Scientist: What is the target, and where does the binder sit?

Colleague: It is SarZ, a helix-turn-helix transcriptional regulator. The site is mostly helical, mixing hydrophobic and charged side chains. All structures and binding effects here are predictions and may be mistaken.

Scientist: The target sequence is MEFGELLKQFLIDLQSLFRTQTKNLNITLPQIILISSIPTDGIDMTSLSQRLGVDNSTLTRLIGVLIRNQIVIKNKNPLDGRSVIVTLTEYGEKLYSKIEVEIDQFGSDLYHKIPVEDQEEVKEILFNLHWTISKHRLNMNK

The starting 70-residue minibinder is QVEKEIKKMREIYEERMSFLESLLQEVKEEGDSAESRKKAAQIYEYKRILRLLFQKYVRRKRKKEKKKKQ

Folding the sequences together gives this model.
């Protein structure tokens, strides 16, 4: 199996498993990804758009749904009036915490299915692969 | 034992964080532009993500050690 095809299968399978794991939260996968990407002290819309790889109009629509559901608020950045800061509400923070619990359970369930002798090696390989992907997204040529 | 494993991972974390900091310094030396601010913001996000991954690793390792002693 070629590496690109393997990555695609991981993307498909992991999304399906994560949807199943978080089904009882009654929020969509895009909403879960968005909420989990908002740090405690907030994040500006441009940084959030860059992090998620979506354009500004798409992000505005997704944030609009979260505002309507009282999960986040938008404020002007006091240091830069052109930028907007997205912050979790108290309800949003509780939902963020529930998402973190589900992510930990999801990770634990998969990890324990790996043979014990391979567990540390698999984690190390994934840690290094994530670093490689991170450098690539920063537009570095190796 | 657990603390020795944490020390090894901390060294990797610090090396990767140092790499990101050097990139941030290069961006700052290029001057203040819309392009440089976008690049800096991206680097800051990866520093935040790296820190979170390491903190969760440490918390998990210490929790597993506590269970083993019980």
């Amino acid at each position: 199996m070629e590496f690109g095809e393997l990555l695609k299968q991981f993307l498909i399978d992991l999304q399906s498993l994560f949807r199943t794991q978080t089904k009882n939260l009654n929020i969509t996968l895009p909403q879960i990804i968005l909420i989990s990407s908002i740090p405690t002290d907030g994040i500006d819309m441009t940084s959030l758009s860059q992090r998620l790889g979506v354009d500004n109009s798409t992000l505005t629509r997704l944030i609009g749904v979260l505002i309507r559901n009282q999960i986040v608020i938008k404020n002007k950045n006091p240091l830069d009036g052109r930028s907007v800061i997205v912050t979790l509400t108290e309800y949003g923070e509780k939902l963020y915490s529930k998402i973190e619990v589900e992510i930990d359970q999801f990770g634990s369930d998969l990890y324990h299915k790996i043979p014990v002798e391979d567990q540390e090696e698999v984690k190390e390989i994934l840690f290094n692969l994530h670093w490689t992907i991170s450098k690539h997204r920063l537009n570095m040529n190796k | 034992q657990v603390e020795k494993e944490i020390k090894k991972m901390r060294e990797i974390y610090e090396e990767r964080m140092s790499f990101l900091e050097s990139l941030l310094q290069e961006v700052k030396e290029e001057g203040d532009s819309a392009e440089s601010r976008k690049k800096a913001a991206q680097i800051y996000e990866y520093k935040r993500i790296l820190r979170l991954l390491f903190q969760k690793y440490v918390r998990r390792k210490r929790k597993k050690e506590k269970k083993k002693k019980q």

What does the binder's R16→Y/Y46→R do?

Colleague: R16 lies against target F127 and W131 and hydrogen-bonds to N128. Y46 touches target S134, R137 and L138, hydrogen-bonding to R137. Computed binding goes down sharply, and no reliable pose emerges. Either replacement could be responsible.

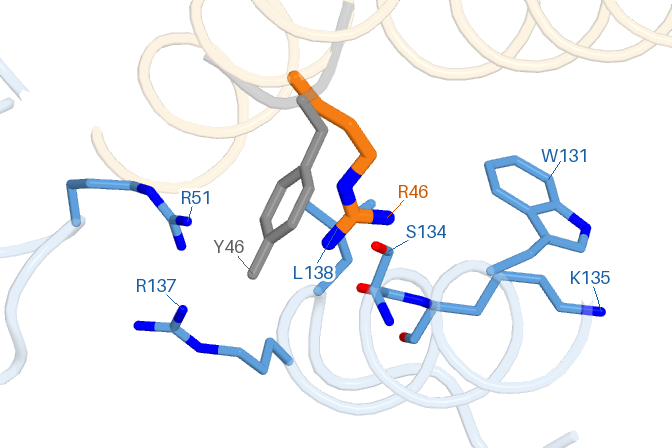
Y46→R is overlaid on the earlier pose near S134, R137 and L138, with the old side chain gray, the new orange and target residues blue. Throughout, dashed lines are the polar contacts of just the one model drawn; some don't hold up in repeat predictions, and the text doesn't count them.

Scientist: What about Y46→L/K64→E, again from the start?

Colleague: Y46 has those same contacts, while K64 has no lasting partner. Computed binding goes up, making this the best design so far. L46 keeps target S134 and L138 without the hydrogen bond, and binder L50 and Y57 gain target W131 and F127. The smaller leucine may let the helix settle, though K64→E could contribute.

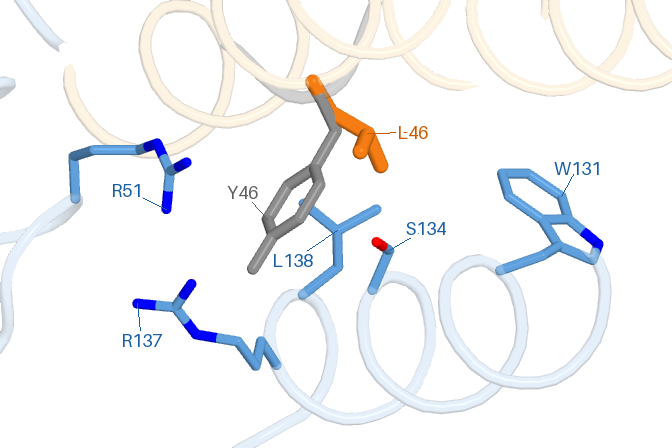
Y46→L is shown with target S134, R137 and L138.

Scientist: Building on that, R16→S/Q42→F?

Colleague: R16 now contacts target N128 and W131, while Q42 grazes target Q50, R137 and L138. The pair is expected to hurt badly, leaving no dependable pose. Serine is probably too short to replace arginine's contacts.

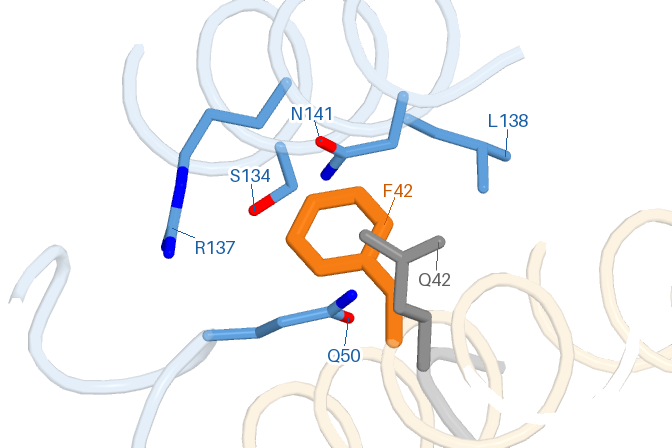
Q42→F is shown with target Q50, R137 and L138.

Scientist: And I43→M/L46→Y?

Colleague: I43 brushes target L138, and L46 rests on S134 and L138. This design is predicted to bind more weakly. Tyrosine regains its hydrogen bond to R137, but binder L50 and Y57 lose W131 and F127. That reversal suggests leucine fits better, although M43, still just brushing L138, is a confounder.

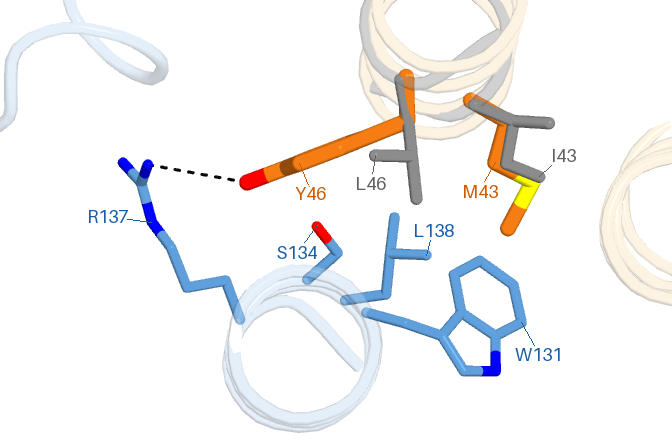
L46→Y and I43→M are shown with target S134, R137 and L138.

Scientist: How does K56→G/K69→L fare?

Colleague: K56 forms a salt bridge with target D104, and K69 has no regular contact. The change is computed to be highly unfavorable, with no trustworthy pose. Glycine removes the charge and may loosen the helix.

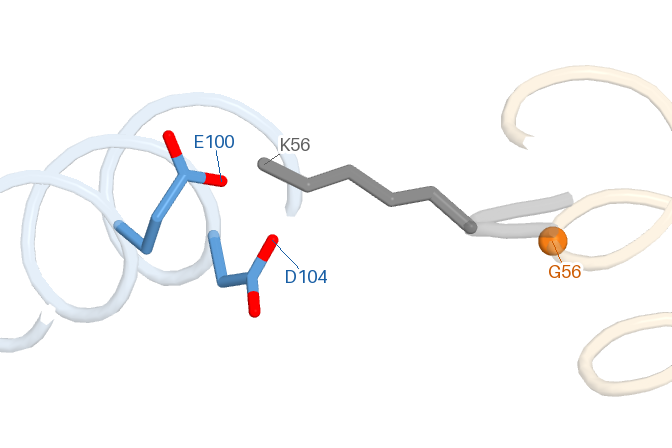
K56→G is shown with target E100 and D104.

Scientist: What happens with I49→A/K56→D?

Colleague: I49 leans on target R51, and K56 pairs with D104. Computed binding falls steeply, and the placement becomes uncertain. Aspartate would face acidic E100 and D104, while alanine offers less packing, so both may cost something.

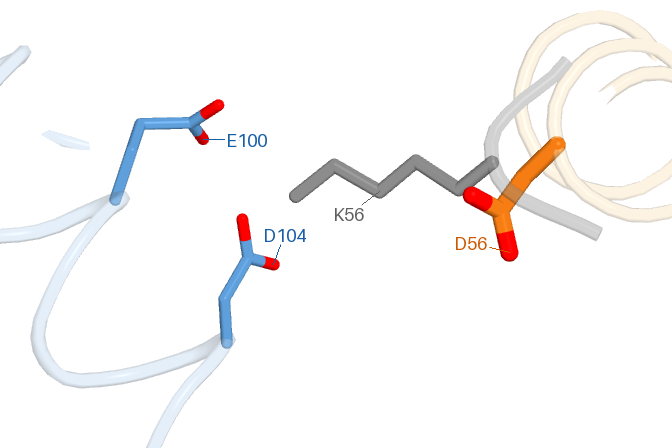
K56→D is shown with target E100 and D104.

Scientist: And R16→K/Q42→Y?

Colleague: R16 engages target N128 and W131, while Q42 skims Q50, R137 and L138. This is expected to reduce affinity greatly, and no clear pose results. Lysine keeps the charge but lacks arginine's flat hydrogen-bonding group. Alternatively, a ring at 42 may not fit.

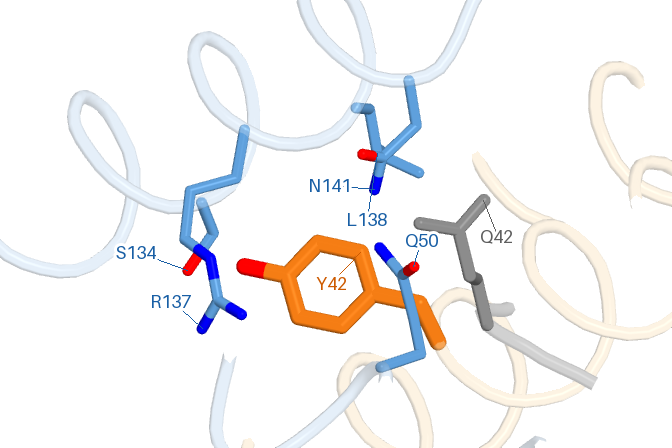
Q42→Y is shown with target Q50, R137 and L138.

Scientist: What does Q42→M/R48→L give?

Colleague: Q42 has those light contacts, and R48 lies on target P39. Computed binding goes down. M42 packs against target R137, L138 and N141, and L48 keeps P39. However, the binder shifts and its L50 loses W131, which may outweigh the local gain.

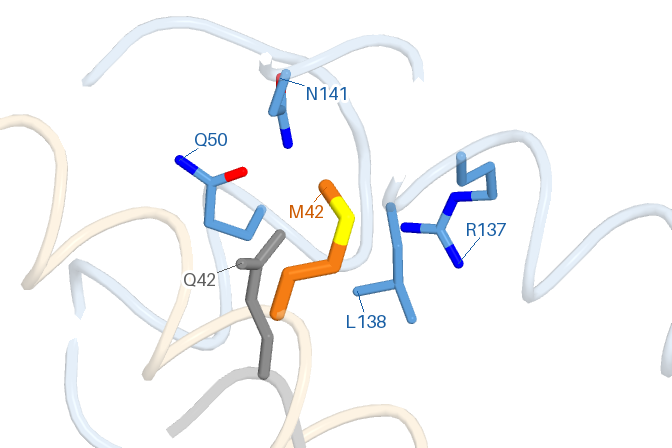
Q42→M is shown with target R137, L138 and N141.

Scientist: How about L20→M/Q42→V?

Colleague: L20 sits against target W131, and Q42 is near Q50, R137 and L138. The design is predicted to bind far more weakly, without a settled pose. Methionine may fit W131 less well, or valine may weaken the helix.

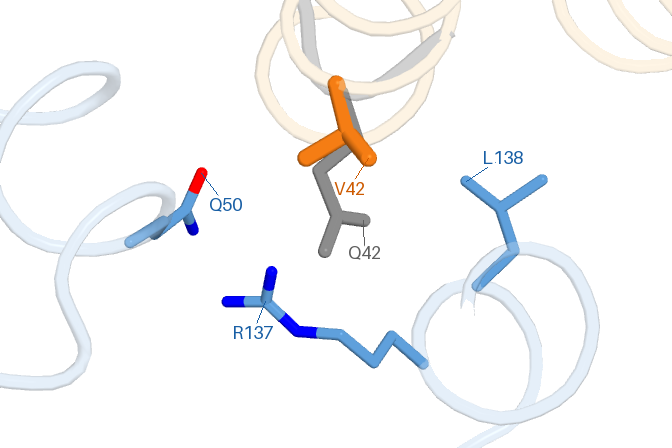
Q42→V is overlaid on the earlier pose beside target Q50, R137 and L138.

Scientist: And K56→H/Y57→W?

Colleague: K56 bridges to target D104, and Y57 lies against K123 and F127. These replacements are expected to hurt. H56 finds no lasting partner, and W57 keeps only K123. Losing the salt bridge and the aromatic contact plausibly explains it.

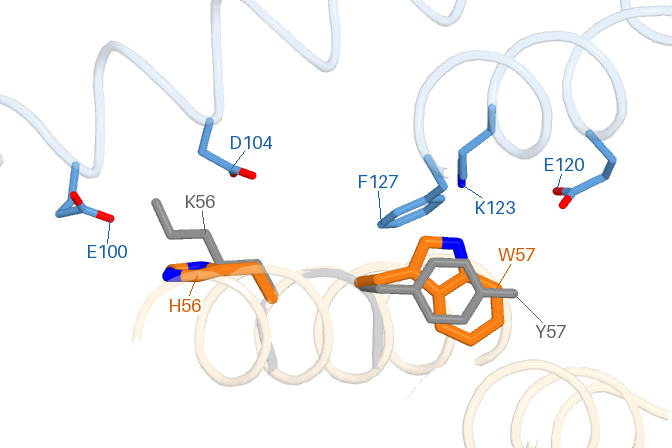
K56→H and Y57→W are shown with target D104, K123 and F127.

Scientist: What does K39→Y/E45→D do?

Colleague: K39 hydrogen-bonds to the backbone of target L138, and E45 grazes target I43. The pair is expected to enhance affinity and becomes the best design so far. Y39 packs against target L138 and K142, and D45 forms a salt bridge with R51. Either the ring's broad surface or the charge pair could explain the gain.

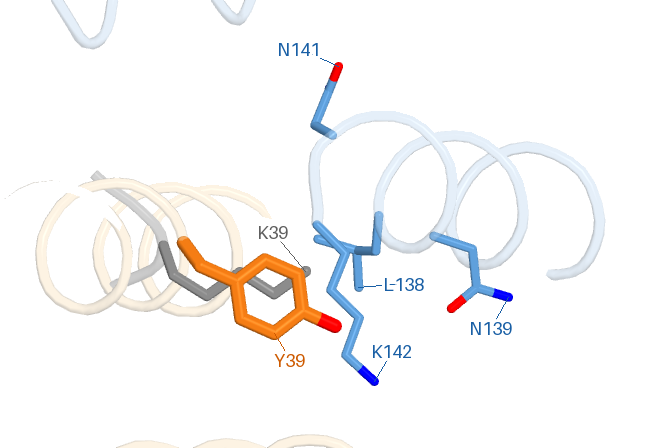
K39→Y is shown with target L138 and K142.

Scientist: From there, E5→L/D45→N?

Colleague: E5 sits near the like charge of target E120, and D45 has that bridge to R51. Computed binding goes up, so this is now the best design so far. L5 packs against E120, and binder Y57 gains a hydrogen bond to it. N45 only brushes R51, so relief of repulsion may outweigh the lost bridge.

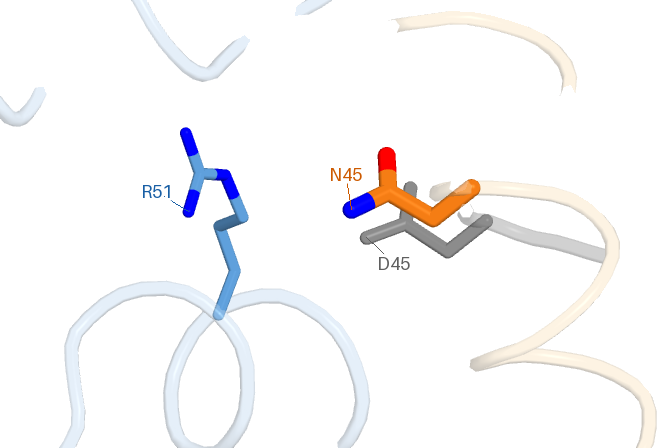
D45→N is shown with target R51.

Scientist: What about L46→V/L52→R?

Colleague: L46 covers target S134 and L138, while L52 has no consistent contact. This is computed to be strongly unfavorable, with no credible pose. Valine may be too short, though arginine could also disturb the binder.

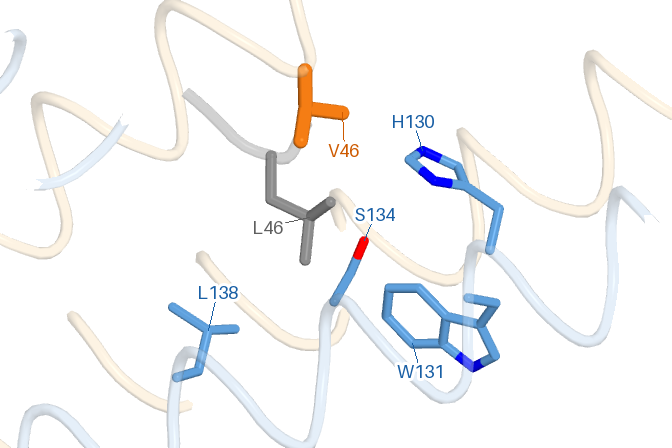
L46→V is shown with target S134 and L138.

Scientist: And F19→E/L46→V?

Colleague: F19 rests on target W131 and K135, and L46 on S134 and L138. Computed binding drops heavily, and the pose is unresolved. Valine is common to both designs, which casts suspicion on it, but glutamate also removes aromatic packing.

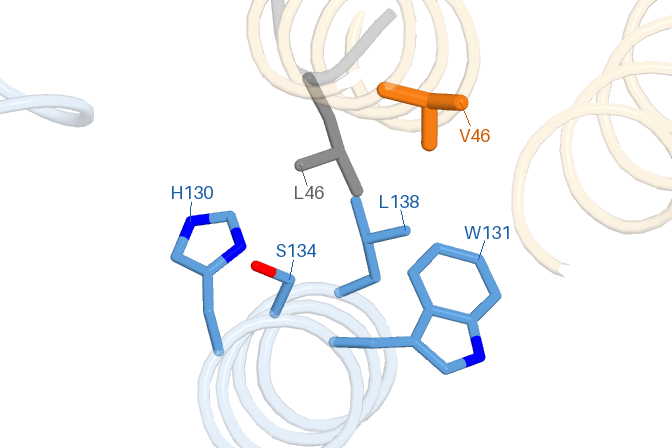
L46→V is overlaid on the earlier pose near target S134 and L138.

Scientist: How does L20→A/L53→Q fare?

Colleague: L20 touches target W131, while L53 skims F127 and H130. The pair is expected to reduce affinity substantially. A20 loses contact, Q53 only grazes H130, and binder K8 loses its salt bridge to target E124. Less hydrophobic bulk probably unsettles the fit.

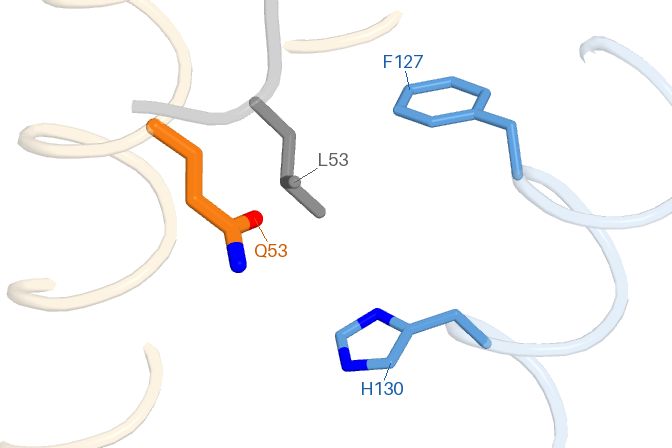
L53→Q is shown with target F127 and H130.

Scientist: And R16→P/K66→A?

Colleague: R16 hydrogen-bonds to target N128 and the F127 backbone and lies on W131. K66 has no stable partner. The design is predicted to bind much more weakly, with no convincing pose. Proline cannot supply those bonds and probably distorts the helix.

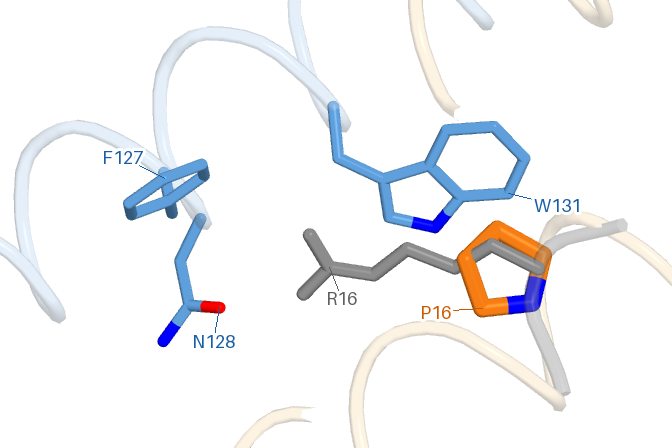
R16→P is overlaid on the earlier pose near target F127, N128 and W131.

Scientist: Which design is best overall?

Colleague: The one carrying E5→L/K39→Y/E45→N/Y46→L/K64→E. It is predicted to bind far more tightly than the start, with a confidently modelled interface.

Its sequence is QVEKLIKKMREIYEERMSFLESLLQEVKEEGDSAESRKYAAQIYNLKRILRLLFQKYVRRKRKEEKKKKQ

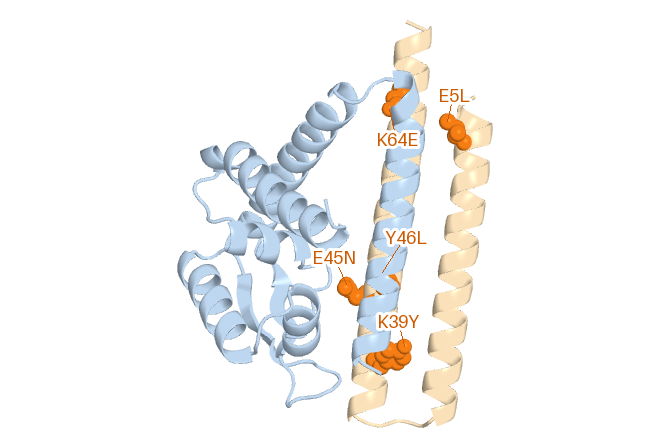
The final complex shows the target pale blue, the binder pale orange and side chains that differ from the start as orange spheres.

Scientist: So what does this target want?

Colleague: The predictions favor hydrophobic cover for target F127 and W131, supplied by binder M9, F19, L20, L50 and Y57, with R16 adding hydrogen bonds. Around target L138, they favor leucine at binder 46 and tyrosine at 39, with Q42 hydrogen-bonding to target Q50 and N141. Binder lysines 8, 56 and 61 complement target E124, E100/D104 and E120, while position 5 seems better uncharged.

They disfavor replacing R16, Q42 or K56, shrinking L20 or L46, and placing acids beside the target's acids. Since every design changes two residues, each single-position preference remains an inference.